# Minibinder substitutions against a Lachnospiraceae cyclic nucleotide-binding domain-containing protein

Target sequence: MPGSYTESPLFRGMTEEEIELCLKEAKADILGFRKGEMIFNQGDRPRYITMLVEGSIAVGNDSVNGKRSILGMFSTPGELFGEVFLFLNYEEYANYACASEPSKILEIPKEYLTRLGDKPSPLQNKMLSNLLTIFAERTYYLNNRLQVLSCSTLKQKIARFILQNMNDRDRVTLKMSREEFADFLNAARPSLSRELMKMQEDGFIKVVRKDLIVKNLEGLKSL

Starting binder: DEDEDEDEDEDEESETLASLRRERLRLMLFILRLMSALLGGGKDPPDAPFDLEDFEIDDEEDDPLQEEFEAARRRFRRWRRR

Computed backbone of the complex, before any changes:
Amino acid sequence: MPGSYTESPLFRGMTEEEIELCLKEAKADILGFRKGEMIFNQGDRPRYITMLVEGSIAVGNDSVNGKRSILGMFSTPGELFGEVFLFLNYEEYANYACASEPSKILEIPKEYLTRLGDKPSPLQNKMLSNLLTIFAERTYYLNNRLQVLSCSTLKQKIARFILQNMNDRDRVTLKMSREEFADFLNAARPSLSRELMKMQEDGFIKVVRKDLIVKNLEGLKSL
Amino acid sequence: DEDEDEDEDEDEESETLASLRRERLRLMLFILRLMSALLGGGKDPPDAPFDLEDFEIDDEEDDPLQEEFEAARRRFRRWRRR
């Protein structure tokens, strides 16, 4: 049974056999790291796309005076980290990555994605398409959230979210918990609940479990 | 403590927005780089459920990252018109 890292969105639409062929074609390797070992050091030249297979990774940096700062933790198989080539003009990792427990990391040589030649293979194209989709989805998420968070009041944030996400029946079915929705709005859950009820009372919407039904579209637009 | 300081809340929200805008810009640059690499191979980019024009862009004229993005976007747009 393949590990859960093969369920990564990077491999979406690929069979187990296609994943094996793709990784062989890329000359990728899975390497083991003991707790405390570095996957890469600050200042190293980025050579690999790195994906967590199992374990946990801490990403951080060392300041000029030798102090370490932990910037993030990665513990979900299939997660990409240390994608330093995303910062187009950087030739060096600005961060280190360290195994915070015994870990296995998939390393895909960056040339597989940067040196396409005249005829990229079908598997290479599939991986690149998946990568484009991953970053596009992240960008849409950030873009939508930025539009919401730029609003001045919670009422305005809720209205903007509804207008972004309502279907052709003027309804939004939330695909997240109330707590997740509050987090998306950068608001406390009790404040969200109160504002939703107030908006219902004022005739803007009707709240039915996870459904937000628009009752006054023009009112929402003018908030 | 000083829980009534509305200026502190605005500063935290402003820092959050700035951080998110930078992350979005980095992702957009990466997307442009990947698309340019595919186009440099003489192929149309793969079908994807997005359009670069869907993403909002801040006008921060003194930001080197923003300038790099705009240059990359201009190059990509010229290619698409051919």

All structures and binding effects here were computed, and only experiments could confirm them.

## Mutant 1: p.Arg24Tyr + p.Arg26Gln

Against the starting binder, p.Arg24Tyr + p.Arg26Gln was predicted to bind far worse. In binder helix 1, Arg24 had rested against target Leu142, Asn143 and Leu146 and hydrogen-bonded to Asn143, while Arg26 had no lasting contact. The mutant could not be placed reliably on the target, so the cause remained unclear.

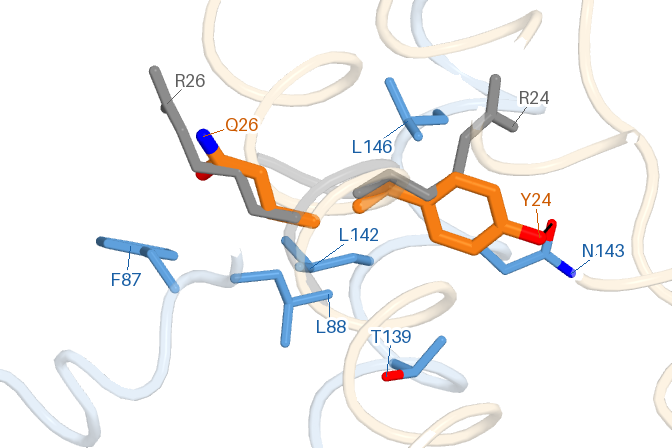
The p.Arg24Tyr + p.Arg26Gln sites near target Leu88, Asn143 and Leu146, with old side chains gray, new ones orange and target residues blue. Each close-up shows one of several predicted models, with close polar atoms joined by dashes; the text goes by what most predictions agree on, which may be fewer bonds.

## Mutant 2: p.Ala37Trp + p.Phe50Trp + p.Glu68Trp

For p.Ala37Trp + p.Phe50Trp + p.Glu68Trp, predicted binding strength shrank sharply. The binder's Ala37 (helix 1) had grazed target Leu116, its Glu68 (helix 2) had grazed Leu88, and its loop residue Phe50 had covered Leu132, Ala136 and Tyr140. Three bulky indole rings may have crowded the interface, but no dependable complex emerged to show this.

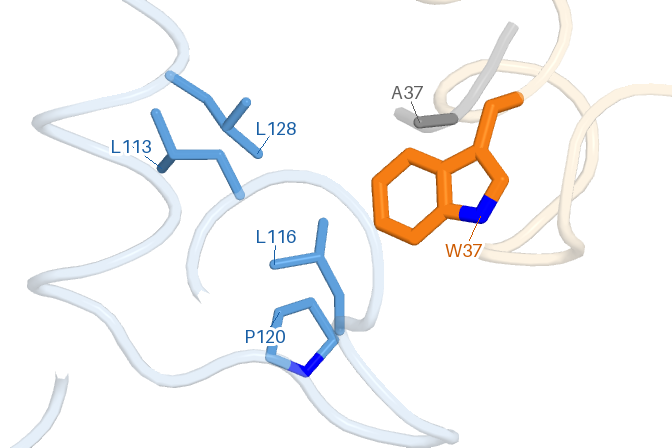
The p.Ala37Trp site with target Leu113, Leu116, Pro120 and Leu128.

## Mutant 3: p.Leu27Ala + p.Ile31Thr + p.Pro49Leu

With p.Leu27Ala + p.Ile31Thr + p.Pro49Leu, binding dropped steeply in the model. Binder Leu27 and Ile31 had shared target Phe135, also reaching Arg138 and Ala136, respectively; loop residue Pro49 had only brushed Thr133 and Tyr140. Removing nonpolar bulk from both helix positions plausibly weakened the packing, though the mutant's placement was too uncertain to tell.

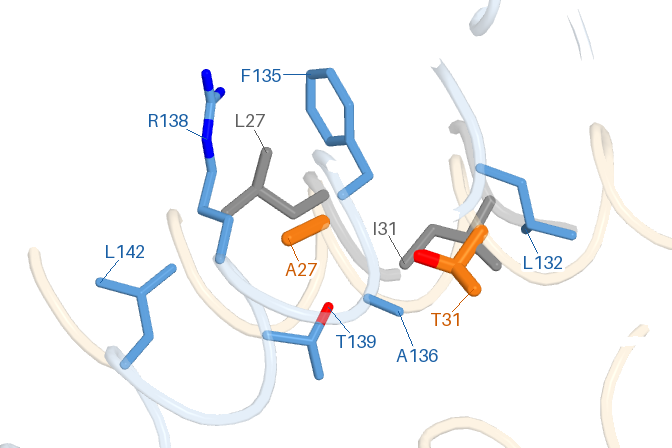
The p.Leu27Ala + p.Ile31Thr sites with target Phe135, Ala136 and Arg138.

## Mutant 4: p.Arg24Ser + p.Arg33Tyr

When p.Arg24Ser + p.Arg33Tyr was modeled, the complex was greatly destabilized. Both helix 1 arginines had combined packing with a hydrogen bond, Arg24 to target Asn143 and Arg33 to the backbone of target Leu88. Short serine and rigid tyrosine may have failed to reproduce these interactions, although no trustworthy arrangement was found. The starting binder remained the incumbent.

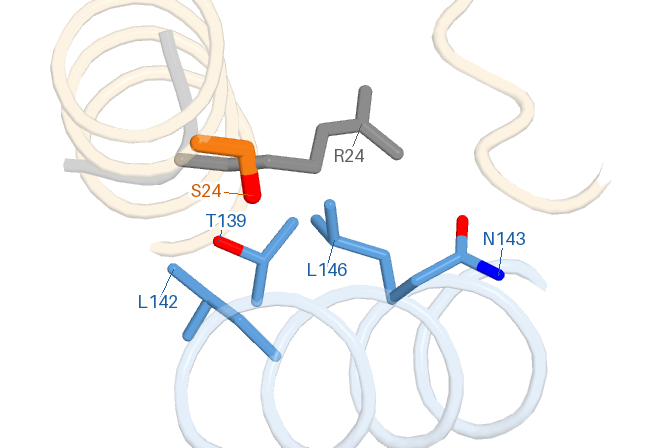
The p.Arg24Ser site with target Leu142, Asn143 and Leu146.

## Mutant 5: p.Arg26Gln + p.Ile31Met + p.Ala37Ile

The predicted change in binding for p.Arg26Gln + p.Ile31Met + p.Ala37Ile was an increase. Binder Met31 kept isoleucine's contacts with target Phe135 and Ala136 and added Leu132 and Thr139. Ile37 settled against target Leu116 and Leu128, where alanine had hardly reached the former, and Gln26 lightly touched Leu88. Binder Leu34 also gained target Phe87, though Met28 and Met35 lost packing.

Fuller coverage of this largely nonpolar surface probably helped, but no single substitution could be credited. All three were carried forward in the new incumbent.

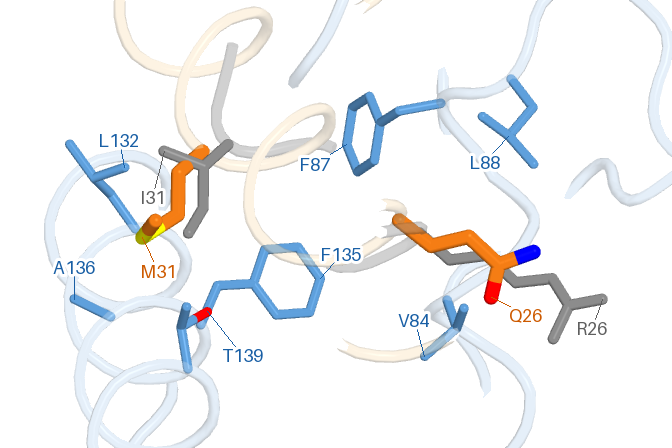
The p.Ile31Met + p.Arg26Gln sites with target Leu88, Leu132, Phe135 and Thr139.

## Mutant 6: p.Met28Trp + p.Ile37Phe + p.Phe50Met

Compared with the new incumbent, p.Met28Trp + p.Ile37Phe + p.Phe50Met was predicted to bind much worse. Binder Met28 had skimmed target Thr139, Ile37 had sat against Leu116 and Leu128, and Phe50 against Leu132 and Tyr140. Rings added to the helix or the ring removed from the loop could have spoiled the fit; without a credible complex, these possibilities were inseparable.

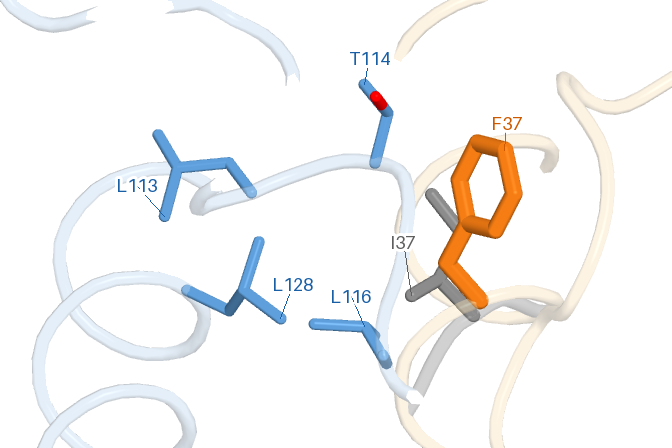
The p.Ile37Phe site with target Leu113, Thr114, Leu116 and Leu128.

## Mutant 7: p.Met31His + p.Glu56Gln

For p.Met31His + p.Glu56Gln, computed binding strength fell heavily. Binder His31 retained only target Leu132, giving up Phe135, Ala136 and Thr139, which suggested that a polar ring suited this patch poorly. In the binder loop, Glu56 had contacted target Gln147 and bonded through its backbone to Asn143; Gln56 merely brushed Asn143. Binder Asp51 and Asp54 also lost their hydrogen bonds to target Tyr140.

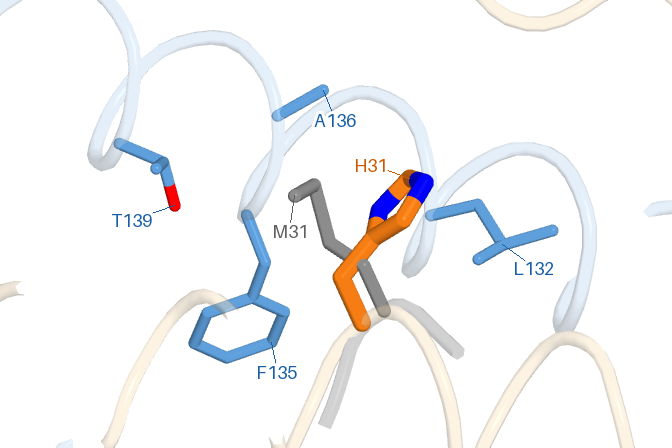
The p.Met31His site with target Leu132, Phe135, Ala136 and Thr139.

## Mutant 8: p.Leu27Tyr + p.Met31Tyr + p.Gly41Phe

With p.Leu27Tyr + p.Met31Tyr + p.Gly41Phe, modeled binding dropped a long way. Binder Tyr27 gave up target Thr139 but added Val84, Leu142 and a hydrogen bond to Glu83. Phe41 lay against target Leu116 and Pro120, where glycine had been close to Asp118 and Pro120. Tyr31, however, lost target Phe135 and Thr139, and binder Arg21 and Arg33 lost hydrogen bonds to Ser150 and Asn89. The added rings may have made local contacts at the expense of the whole helix's fit.

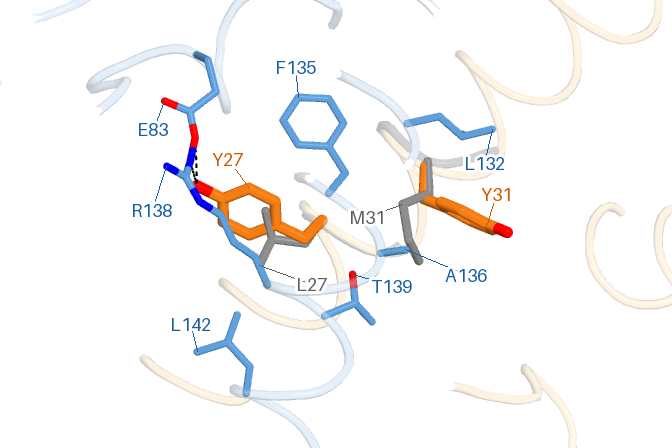
The p.Leu27Tyr + p.Met31Tyr sites with target Glu83, Leu132, Phe135 and Thr139.

## Mutant 9: p.Leu17Met + p.Pro46Tyr + p.Phe50Tyr

Modeling p.Leu17Met + p.Pro46Tyr + p.Phe50Tyr gave a severely destabilized complex. In helix 1, Met17 extended leucine's contact with target Leu149 to Leu146 and Ser150. Neither loop tyrosine held on to the target, whereas Pro46 had grazed Ser129 and Phe50 had covered Leu132 and Tyr140. Losing the phenylalanine's packing was a plausible cost, whether through the added hydroxyl or a loop reshaped without its proline.

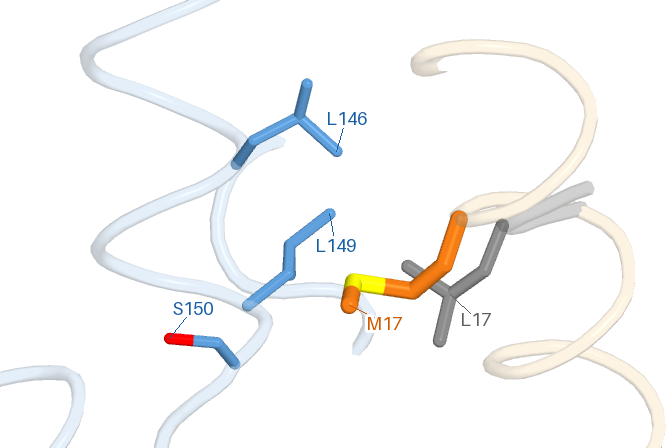
The p.Leu17Met site with target Leu146, Leu149 and Ser150.

## Mutant 10: p.Glu8Pro + p.Phe30Met

For p.Glu8Pro + p.Phe30Met, the calculated change in binding was a gain. In the binder's N-terminal loop, Pro8 lay against target Asn186, where glutamate had found no stable partner. Met30 in helix 1 met the same target residues as phenylalanine: Val84, Phe87, Leu88 and Phe135. Binder Arg33 traded its hydrogen bond with target Asn89 for one with the Leu88 backbone, Phe50 regained Ala136, and Leu27 lost Phe135.

Proline may have steadied the loop, and flexible methionine may have fitted its hydrophobic pocket more easily; neither was tested alone. Both entered the incumbent.

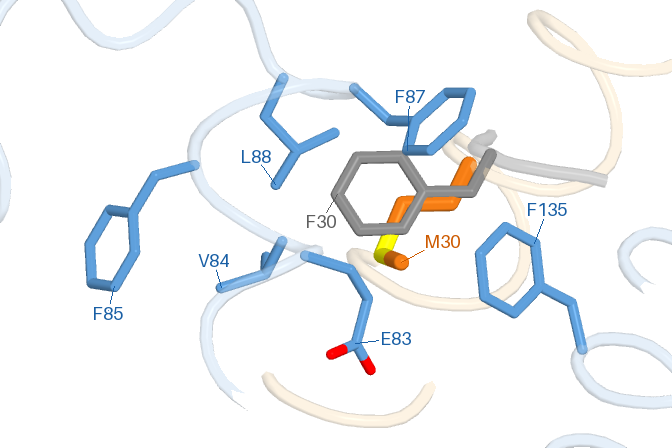
The p.Phe30Met site with target Val84, Phe87, Leu88 and Phe135.

## Mutant 11: p.Thr16Leu + p.Arg24Tyr + p.Leu34Ile

Against this incumbent, the predicted binding of p.Thr16Leu + p.Arg24Tyr + p.Leu34Ile was judged worse. On helix 1, Leu16 firmed up threonine's faint contact with target Asn186. Tyr24 kept arginine's partners, including the Asn143 hydrogen bond, and added Thr139. Ile34, like leucine, met target Phe87, Leu128, Leu131, Leu132 and Phe135. These contacts did not explain the decline, although binder Leu20 lost target Leu142 and Arg33 lost its bond to Leu88.

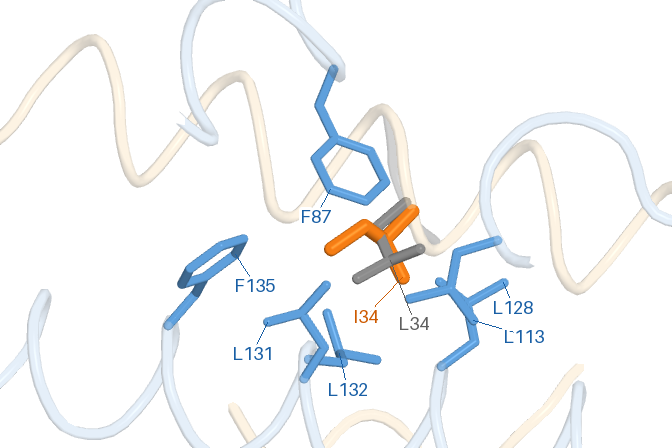
The p.Leu34Ile site with target Phe87, Leu128, Leu131, Leu132 and Phe135.

## Mutant 12: p.Thr16Leu + p.Phe55Val

For p.Thr16Leu + p.Phe55Val, expected binding strength shrank. Binder Leu16 again met target Asn186, but Val55 held none of phenylalanine's contacts with Thr139, Tyr140 and Asn143. Binder Asp51 and Asp54 also lost their hydrogen bonds to target Tyr140. Valine was probably too short to anchor this loop.

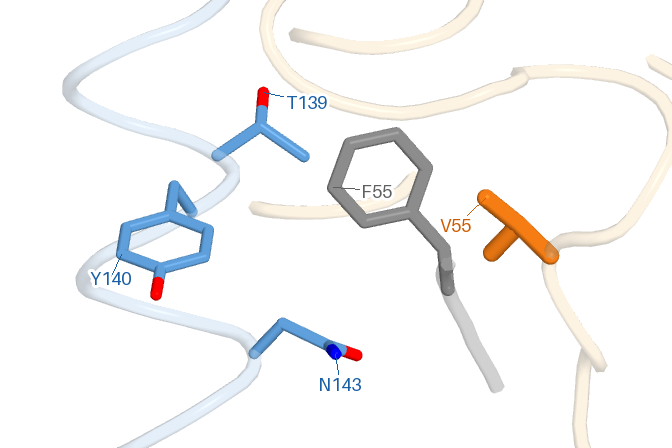
The p.Phe55Val site with target Thr139, Tyr140 and Asn143.

## Mutant 13: p.Arg21Gln + p.Arg33Tyr + p.Asp54Arg

With p.Arg21Gln + p.Arg33Tyr + p.Asp54Arg, binding dropped according to the model. Binder Gln21 stayed against target Leu146 but lost the Ser150 hydrogen bond. Tyr33 rested on target Phe87, without arginine's bonds to the Phe87 and Leu88 backbone, whose carbonyls would suit a guanidinium donor. In the loop, Arg54 abandoned aspartate's bonds to target Tyr140 and Asn143. Each substitution removed hydrogen bonding, so the cost may have been shared.

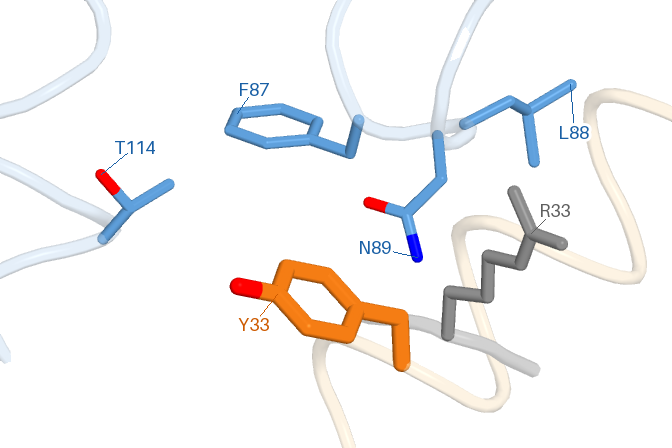
The p.Arg33Tyr site with target Phe87, Leu88 and Asn89.

## Mutant 14: p.Glu2Pro + p.Thr16Leu + p.Met28Leu

When p.Glu2Pro + p.Thr16Leu + p.Met28Leu was modeled, the stability of the complex was essentially unaffected. Binder position 2 had no persistent contact before or after. Leu16 and Leu28 turned glancing contacts with target Asn186 and Thr139 into packing, while binder Phe50 lost target Ala136 and Glu56 lost its bond to Asn143. Gains and losses may have canceled, and the incumbent was retained.

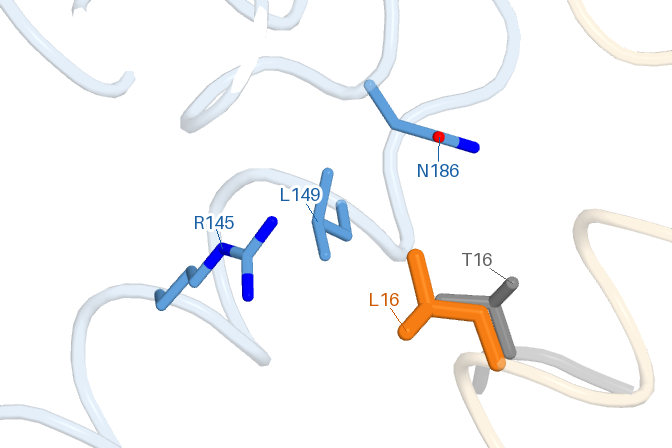
The p.Thr16Leu site with target Arg145, Leu149 and Asn186.

## Mutant 15: p.Asp7Tyr + p.Leu27Ala + p.Met31Tyr

The predicted change in binding for p.Asp7Tyr + p.Leu27Ala + p.Met31Tyr was a decrease. Binder loop residue Asp7 had hydrogen-bonded to target Ser191 and the Ala188 backbone; Tyr7 made no sustained contact. Ala27 kept leucine's partners, target Arg138 and Thr139, while Tyr31 again lost Phe135 and Thr139. The missing carboxylate and the rigid ring at position 31 were both plausible causes.

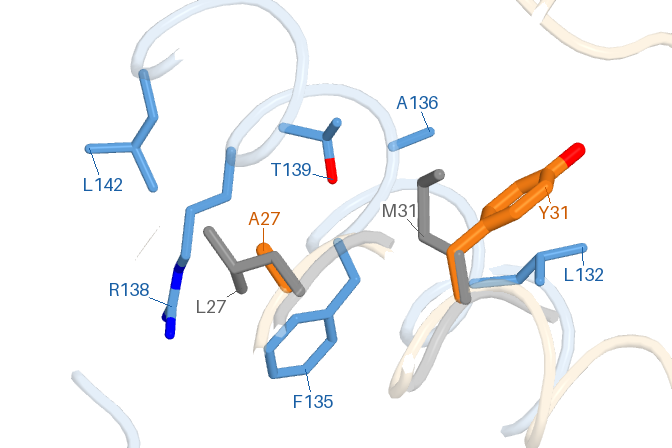
The p.Met31Tyr + p.Leu27Ala sites with target Leu132, Phe135, Arg138 and Thr139.

## The final binder

The best design was mutant 10, carrying p.Glu8Pro + p.Arg26Gln + p.Phe30Met + p.Ile31Met + p.Ala37Ile. It was predicted to bind far better than the start, with a confidently modeled interface.

Final sequence: DEDEDEDPDEDEESETLASLRRERLQLMLMMLRLMSILLGGGKDPPDAPFDLEDFEIDDEEDDPLQEEFEAARRRFRRWRRR

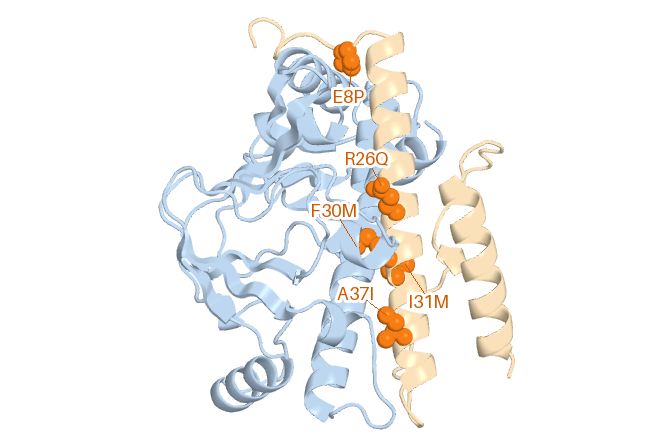
The whole final complex, with the target pale blue, the binder pale orange and side chains that differ from the start as orange spheres.

## What the predictions favored

The predictions favored an aliphatic core on binder helix 1: Met30 against target Val84, Phe87, Leu88 and Phe135, Met31 spanning Leu132, Phe135, Ala136 and Thr139, Leu34 among Phe87, Leu128, Leu131, Leu132 and Phe135, and Ile37 near Leu116. Binder Leu17, Leu20 and Leu27 continued this strip toward target Leu149, Leu146 and Thr139.

Around the core, the favored design used binder Arg21, Arg24 and Arg33 to hydrogen-bond to target Ser150, Asn143 and the Phe87–Leu88 backbone, and Glu13 to form a salt bridge with target Lys157. In the binder loops, it placed Phe50, Phe55 and the hydrogen-bond acceptor Asp54 around target Tyr140, Asp7 at Ala188 and Ser191, and Pro8 against Asn186.

Because substitutions always came in groups, the cautions applied to combinations. The predictions disfavored mutants that put rings at binder positions 31 or 37, replaced Phe50 or Phe55, or removed the hydrogen-bonding side chains at 7, 21, 33 or 54. Extra local contacts were not enough when the helix or loops lost their hold elsewhere.